# Shaping a minibinder against a phosphotyrosine phosphatase domain

The target is a phosphotyrosine protein phosphatase I domain-containing protein, possibly just one domain of it. Its site consists mostly of loops, with some helix and strand, and mixes nonpolar side chains, glycines and glutamates.

Target sequence: MKKVIFVCGENACRSQMAEAIYNSLSKYSSAESGGTFPGPRVNPLAIQAMAEIGMDISSNKPKGLQLSRLDEYERIISFGCIVKAALPHPERVEEWLIEDPAGKDLPFFRVTRDEIRRRVELLINEMEDS

Starting 79-residue minibinder: NKELLRKIRRLKRQIRNIKRNIRKLKRELRRAKKDPGSSPEEIEKLEQSIAFLKHVYRVAVAELKELVKKHGLPDYYLQ

A model of the two together, with the target as the first chain:
Amino acid sequence: MKKVIFVCGENACRSQMAEAIYNSLSKYSSAESGGTFPGPRVNPLAIQAMAEIGMDISSNKPKGLQLSRLDEYERIISFGCIVKAALPHPERVEEWLIEDPAGKDLPFFRVTRDEIRRRVELLINEMEDS
Amino acid sequence: NKELLRKIRRLKRQIRNIKRNIRKLKRELRRAKKDPGSSPEEIEKLEQSIAFLKHVYRVAVAELKELVKKHGLPDYYLQ
């Protein structure tokens, strides 16, 4: 089964929303997420924004990256928190330039969520269209 | 040459952000080690995060130096 990993700094906002959206929509592939310096909790506004579209991430826990497991992922999606050359598979890394919503209000999180969803839908098609 | 300067600028920004986050985590680790209520797991998580970011920092700095050297740019681009 093909897998993708979404990576941000704290694994509290963008990567959590991306993982949840991916796994709710995909049929033949799956997603995980992690942070380069994982935070203590998923951001409450991310939880709220995801609940509005029927996805519950309230029990998720931010987690770190395990470099030894990066071989498992066909694609590595970064929100700008890593340097490709520092990873064992830099050719699998794609950067998504989506603004960090941390510290912003709920409407900002909704915009972020919706842009992530649009990108995730395209990614699922790429991952499963073969 | 404009695209090269954008790449250098972006990489320098990443280096600054990584360095700032390492300093933040080091302060948190110092605080956690002094707090009798901190768990060994919390301390280990902080130590692992710091070690990972230091690796990323070293690679990012090396990449910047290679870009500057490869294209014959003055050393002030490293600042």

Each design makes substitutions in the incumbent, the best binder so far, and they carry forward only if that design takes its place. All structures and binding effects here are computed, not measured, and may be mistaken.

1. Binder Phe52 and Val59, on helix 2, both change to Ile. Their original contacts are unknown, since the starting design cannot be placed reliably on the target. Computed binding stays about level and the placement remains uncertain, so the starting design stays.

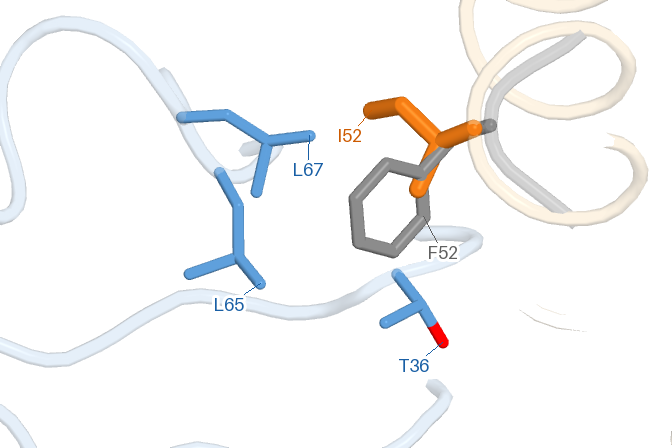
Phe52 to Ile, with the old side chain gray, the new one orange, and target Thr36, Leu65 and Leu67 blue. In every panel, a dashed line is a polar contact in that particular model; the discussion ignores those that don't recur across predictions.

2. Leu11 to Ile on helix 1 accompanies Phe52 to Gln, again with no known contacts. The design scores below the incumbent and still lacks a dependable pose. Position 52 may dislike polar groups, though either substitution could be responsible.

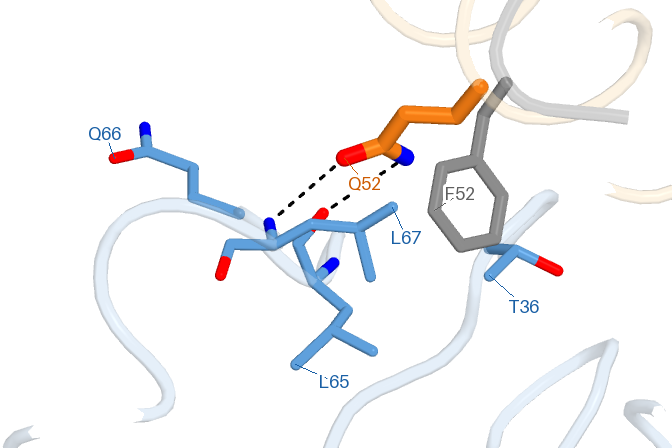
Phe52 to Gln, with target Thr36, Leu65, Gln66 and Leu67.

3. Phe52, its partners still unknown, changes to Leu alone. Computed binding goes up, making this the incumbent. The binder now has a defined pose, with Leu52 against target Thr36 and Leu67. Leucine probably offers a nonpolar shape that fits better than a broad ring or isoleucine's branch near the backbone.

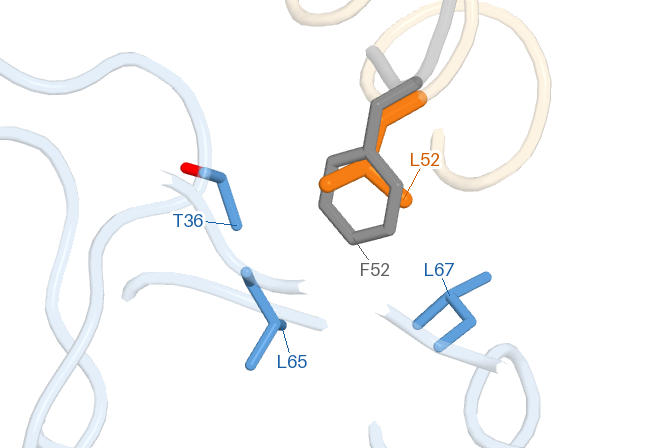
Phe52 to Leu, with target Thr36, Leu65 and Leu67.

4. Asn21, which rests on target Phe37, and Glu63, which grazes target Val83 and Ala85, both become Phe. The design comes out far behind in the prediction and has no reliable pose. One or both rings may be too bulky.

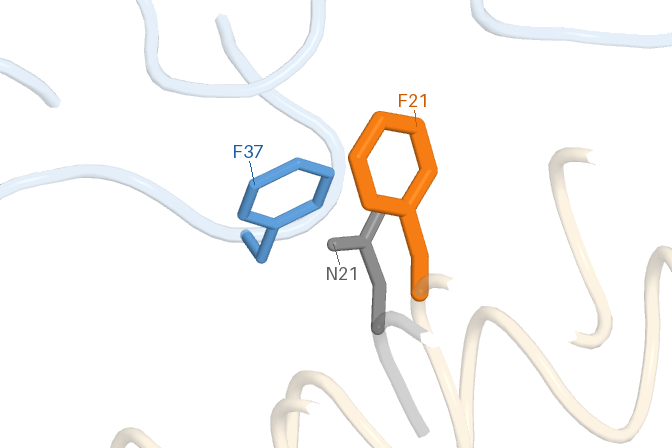
Asn21 to Phe, beside target Phe37.

5. Asn21 to Phe is paired with Leu53 to Asn; both original residues lie against target Phe37. Computed binding goes down sharply, and the placement becomes uncertain. Crowding that ring from helix 1 or removing its nonpolar partner on helix 2 could each explain this.

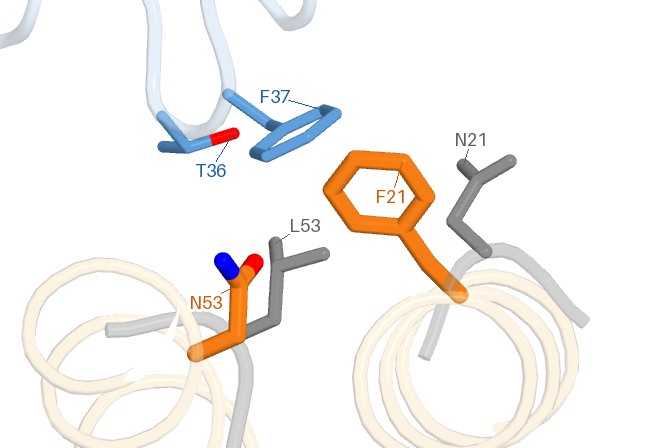
Asn21 to Phe and Leu53 to Asn, with target Thr36 and Phe37.

6. Leu11, lightly touching target Val83, changes to Phe, and Ser49, packed against target Phe37, to Asn. The result scores far below the incumbent, with no settled pose. Both side chains grow, so lack of room is a plausible cause.

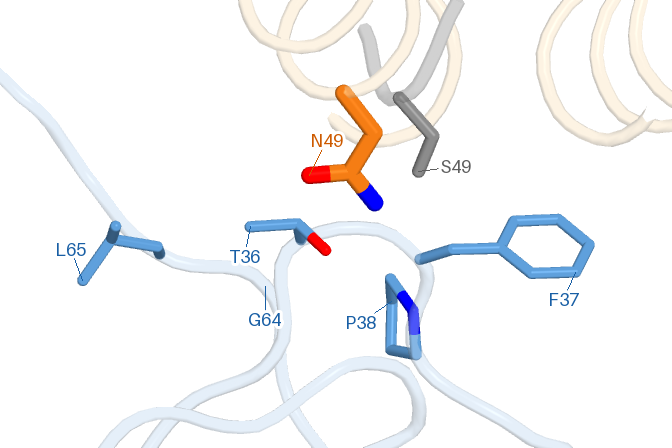
Ser49 to Asn, with target Thr36, Phe37 and Pro38.

7. Arg10 to Met alters a residue that skims target Glu95, and Ala60 to Gln one that sits on target Val83. This is expected to be a much weaker binder, and its contacts cannot be trusted. It may miss arginine's charge near the glutamate, or lack space for glutamine.

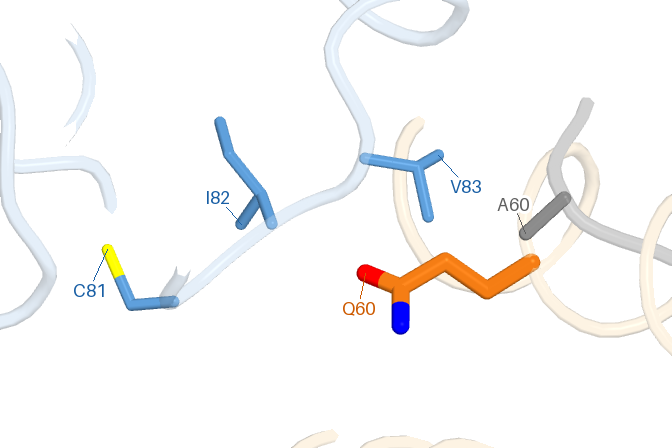
Ala60 to Gln, with target Cys81, Ile82 and Val83.

8. Leu53, a packing partner of target Phe37, changes to Val. The modelled interface deteriorates severely, leaving no clear pose. Valine is also nonpolar, which suggests that leucine's reach, or its greater preference for helices, matters here.

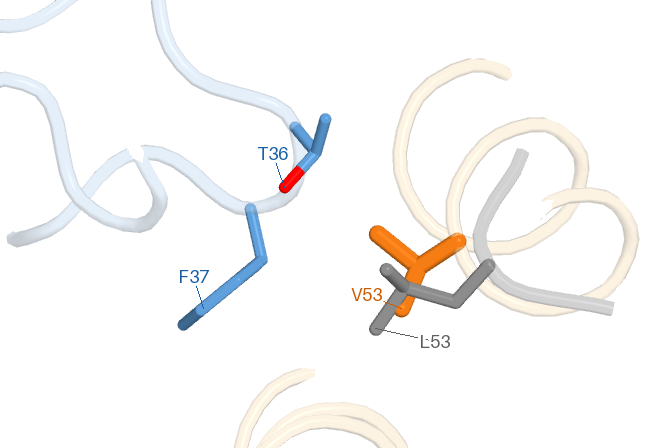
Leu53 to Val, with target Thr36 and Phe37.

9. Tyr77, in a binder loop without lasting target contact, changes to Ile. Computed binding hardly moves, and the incumbent stays. Ile77 is equally unengaged. Elsewhere, binder Lys45 and His55 gain packing on target Pro38 and Ala86 respectively, while binder Ala60 leaves target Val83.

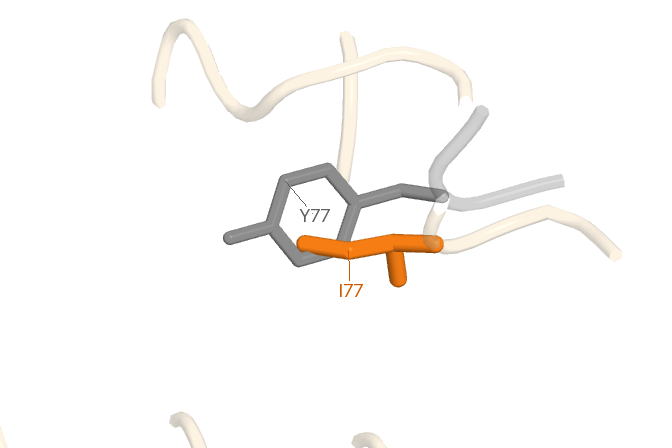
Tyr77 to Ile, with no target residue near enough to draw.

10. Gln14, which brushes target Gly80, Ile82, Val83 and Glu95, becomes Pro, and His55, hydrogen-bonded to the backbone of target Ala86, becomes Met. The design falls far behind in the prediction and cannot be placed reliably. Proline may distort helix 1, and methionine cannot reproduce histidine's hydrogen bonding.

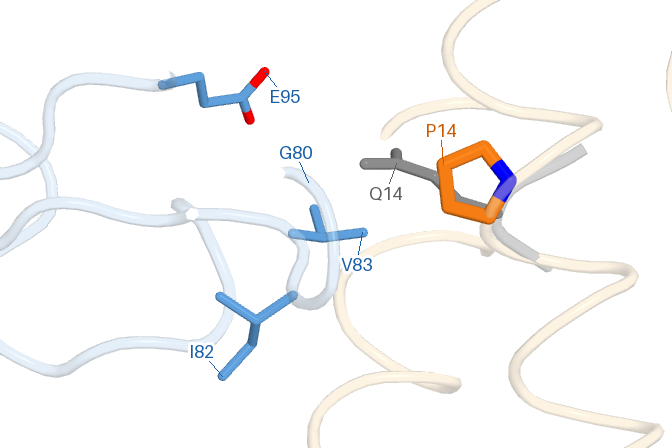
Gln14 to Pro, laid onto the earlier design's pose, with target Gly80, Ile82, Val83 and Glu95.

11. Lys45, on helix 2 with no consistent target partner, changes to Gln. The design scores above the incumbent and replaces it. Gln45 lies on target Pro38, binder His55 adds packing on target Ala86, and binder Ala60 loses target Val83. A neutral side chain may suit this spot, but design 9 shows matching shifts without a gain, so contacts alone do not explain the result.

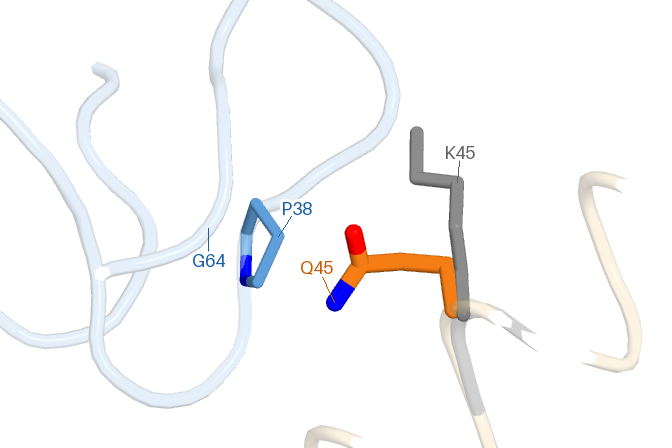
Lys45 to Gln, with target Pro38 and Gly64.

12. Leu52, now against target Thr36, Leu65 and Leu67, reverts to Phe, while Val59, on target Ala85 and Ala86, becomes Arg. Computed binding goes down steeply. Phe52 trades target Thr36 for Leu70, and Arg59 keeps only Ala86. Binder His55 gains target Leu67, but binder Ser49 and Leu53 lose target Phe37, and binder Gln14 loses a hydrogen bond to target Gly80. Either larger residue could be pushing the helices out of position.

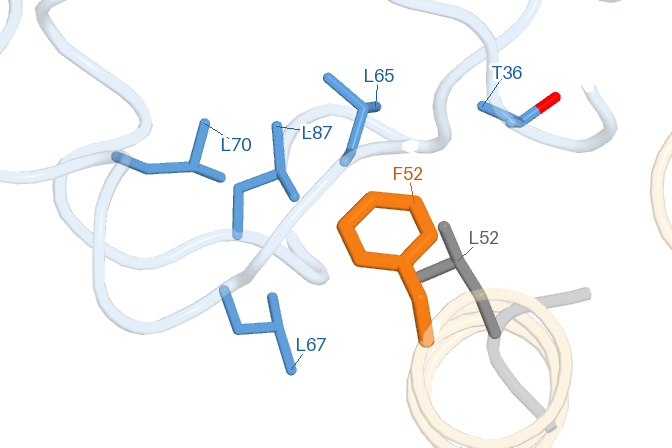
Leu52 to Phe, with target Thr36, Leu65, Leu67 and Leu70.

13. Val56, packed on target Val83 and Ala86, changes to Ala, and Glu63, just reaching target Val83 and Ala85, to Val. The modelled interface improves, and both substitutions carry forward. Ala56 meets target Ile82, while Val63 only grazes Ala85. Binder Arg10 and Val59 gain target Leu97 and Val83 respectively. Alanine may allow a closer fit, though its effect is not isolated.

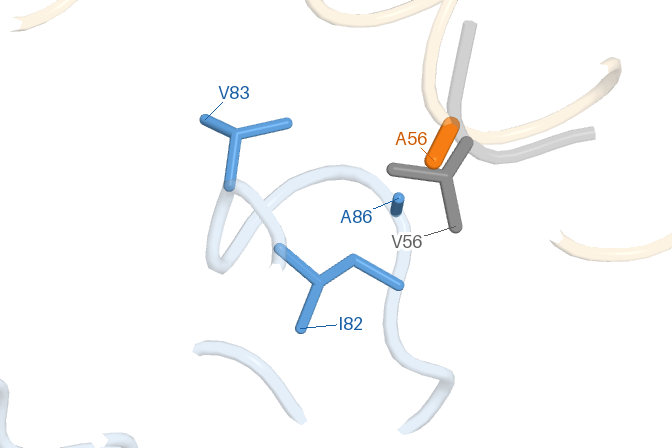
Val56 to Ala, with target Ile82, Val83 and Ala86.

14. Leu52, resting on target Thr36, changes to Arg. The design scores far below the incumbent and loses its defined pose. A long, charged side chain probably fits poorly beside the nearby target leucines.

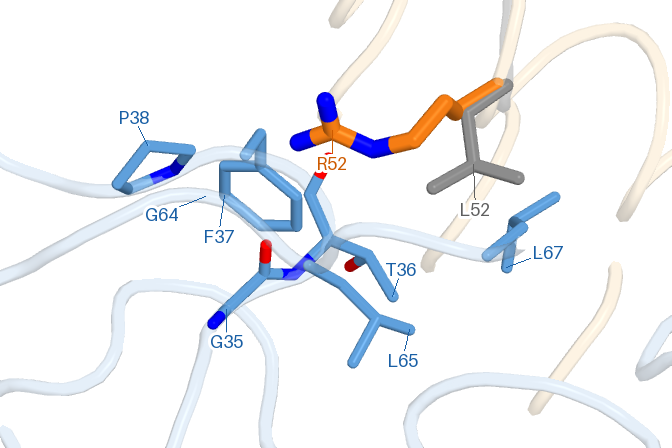
Leu52 to Arg, laid onto the earlier design's pose, with target Thr36, Phe37, Leu65 and Leu67.

15. Gln45 to Ser and Leu52 to Asn replace the partners of target Pro38 and Thr36. A much weaker binder is expected. Ser45 scarcely reaches Pro38, Asn52 only brushes target Thr36 and Leu67, and binder Val59 loses target Val83. Shortening one side chain and making the other polar seems to loosen the packing.

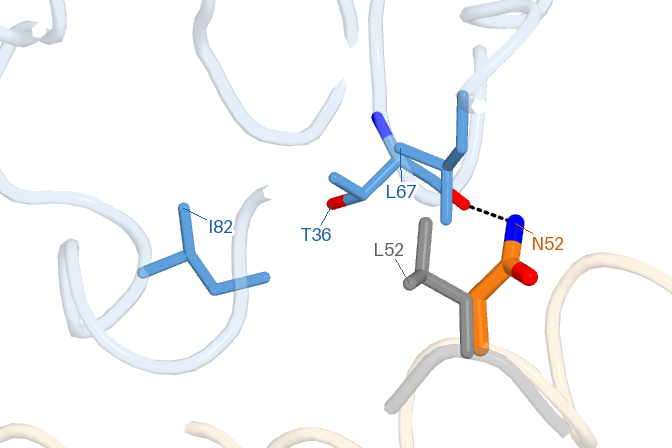
Leu52 to Asn, with target Thr36, Leu67 and Ile82.

16. Asn21, on target Phe37, becomes Met, and Gln45, on target Pro38, becomes Tyr. Computed binding goes down a long way, and no reliable pose remains. Crowding at position 21 would fit designs 4 and 5 too, but that position never changes alone.

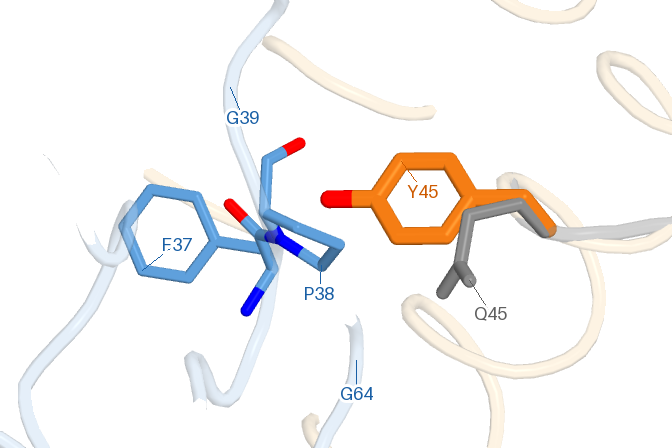
Gln45 to Tyr, laid onto the earlier design's pose, with target Phe37, Pro38, Gly39 and Gly64.

17. Lys24, which forms a salt bridge from helix 1 to target Glu10, changes to Arg. The prediction is about even, so lysine stays. Arg24 finds no lasting partner, and binder Val59 slips off target Val83, suggesting that neither lost contact is essential.

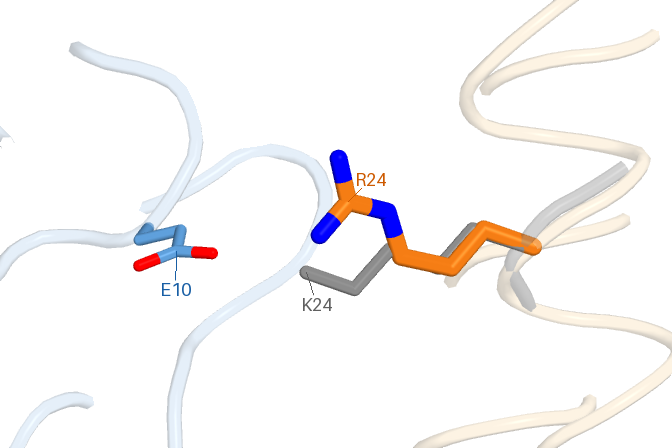
Lys24 to Arg, with target Glu10.

18. On helix 1, Lys7, without a regular target contact, becomes Tyr, and Ile18, grazing target Cys81, becomes His. The design comes out ahead in the prediction and is the new incumbent. Tyr7 and His18 only brush target Val83 and Cys81 respectively, but binder Arg10 gains a salt bridge to target Glu95. The benefit may be indirect and cannot be assigned to either substitution.

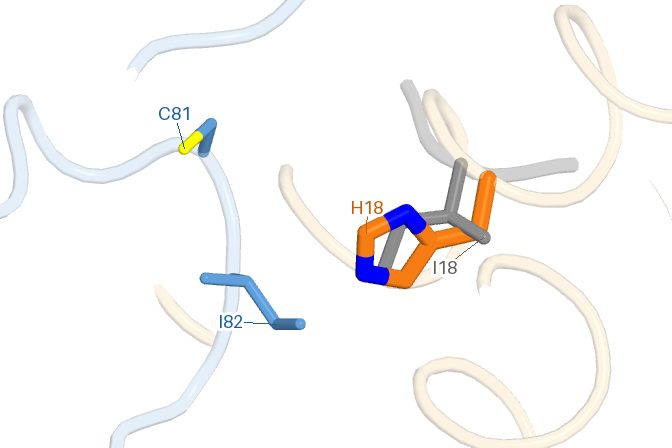
Ile18 to His, with target Cys81 and Ile82.

19. Leu53, against target Phe37, changes to Glu, and His55, which packs against target Ala86 and bonds to its backbone, to Ser. The modelled interface deteriorates greatly. Glu53 merely skims target Thr36 and Phe37, and Ser55 holds no contact. Binder Ser49 loses Phe37, while binder Lys24 leaves target Glu10 for that ring. Both the charge beside a nonpolar ring and the missing hydrogen bond may contribute.

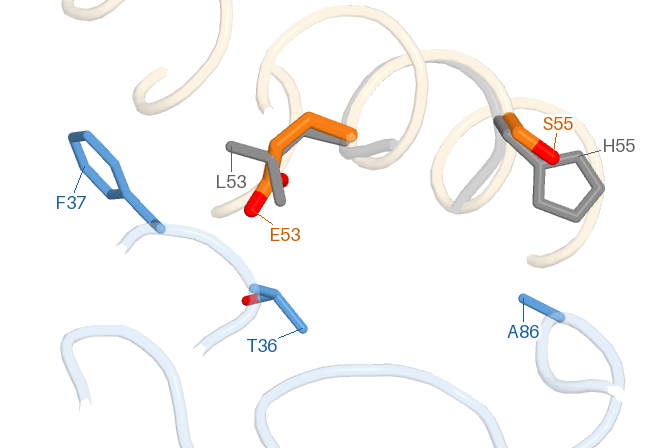
Leu53 to Glu and His55 to Ser, with target Thr36, Phe37 and Ala86.

Design 18 is the best overall, with a confidently modelled interface and predicted binding far above the start. It carries Lys7 to Tyr, Ile18 to His, Lys45 to Gln, Phe52 to Leu, Val56 to Ala and Glu63 to Val.

Final sequence: NKELLRYIRRLKRQIRNHKRNIRKLKRELRRAKKDPGSSPEEIEQLEQSIALLKHAYRVAVAVLKELVKKHGLPDYYLQ

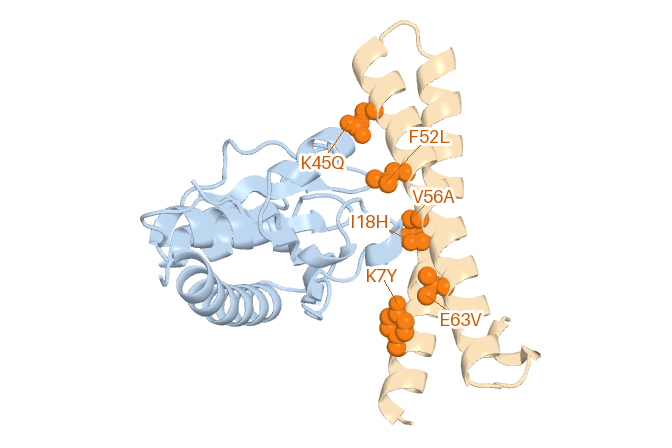
The final complex, with the target pale blue, the binder pale orange, and side chains that differ from the start as orange spheres.

For this target, the predictions favor closely fitted side chains on binder helix 2. The clearest preferences are leucine at 52 against target Thr36, leucine at 53 against target Phe37, and glutamine over lysine at 45 beside target Pro38. Binder Asn21, Leu25 and the small Ser49 complete the packing around Phe37. Further along, compact Ala56 and Val59 cover target Ile82, Val83, Ala85 and Ala86, though the evidence for them comes from paired substitutions.

The favored model also has polar links: binder Gln14 and His55 bond to the backbones of target Gly80 and Ala86, and binder Arg10 pairs with target Glu95 while resting on target Leu97. The salt bridge from binder Lys24 looks dispensable. The predictions argue against arginine at binder position 52 and valine at 53. Less certainly, they disfavor aromatic or polar residues at 52, polar ones at 53, extra bulk at 21, 49, 59 or 60, proline within helix 1, and giving up His55.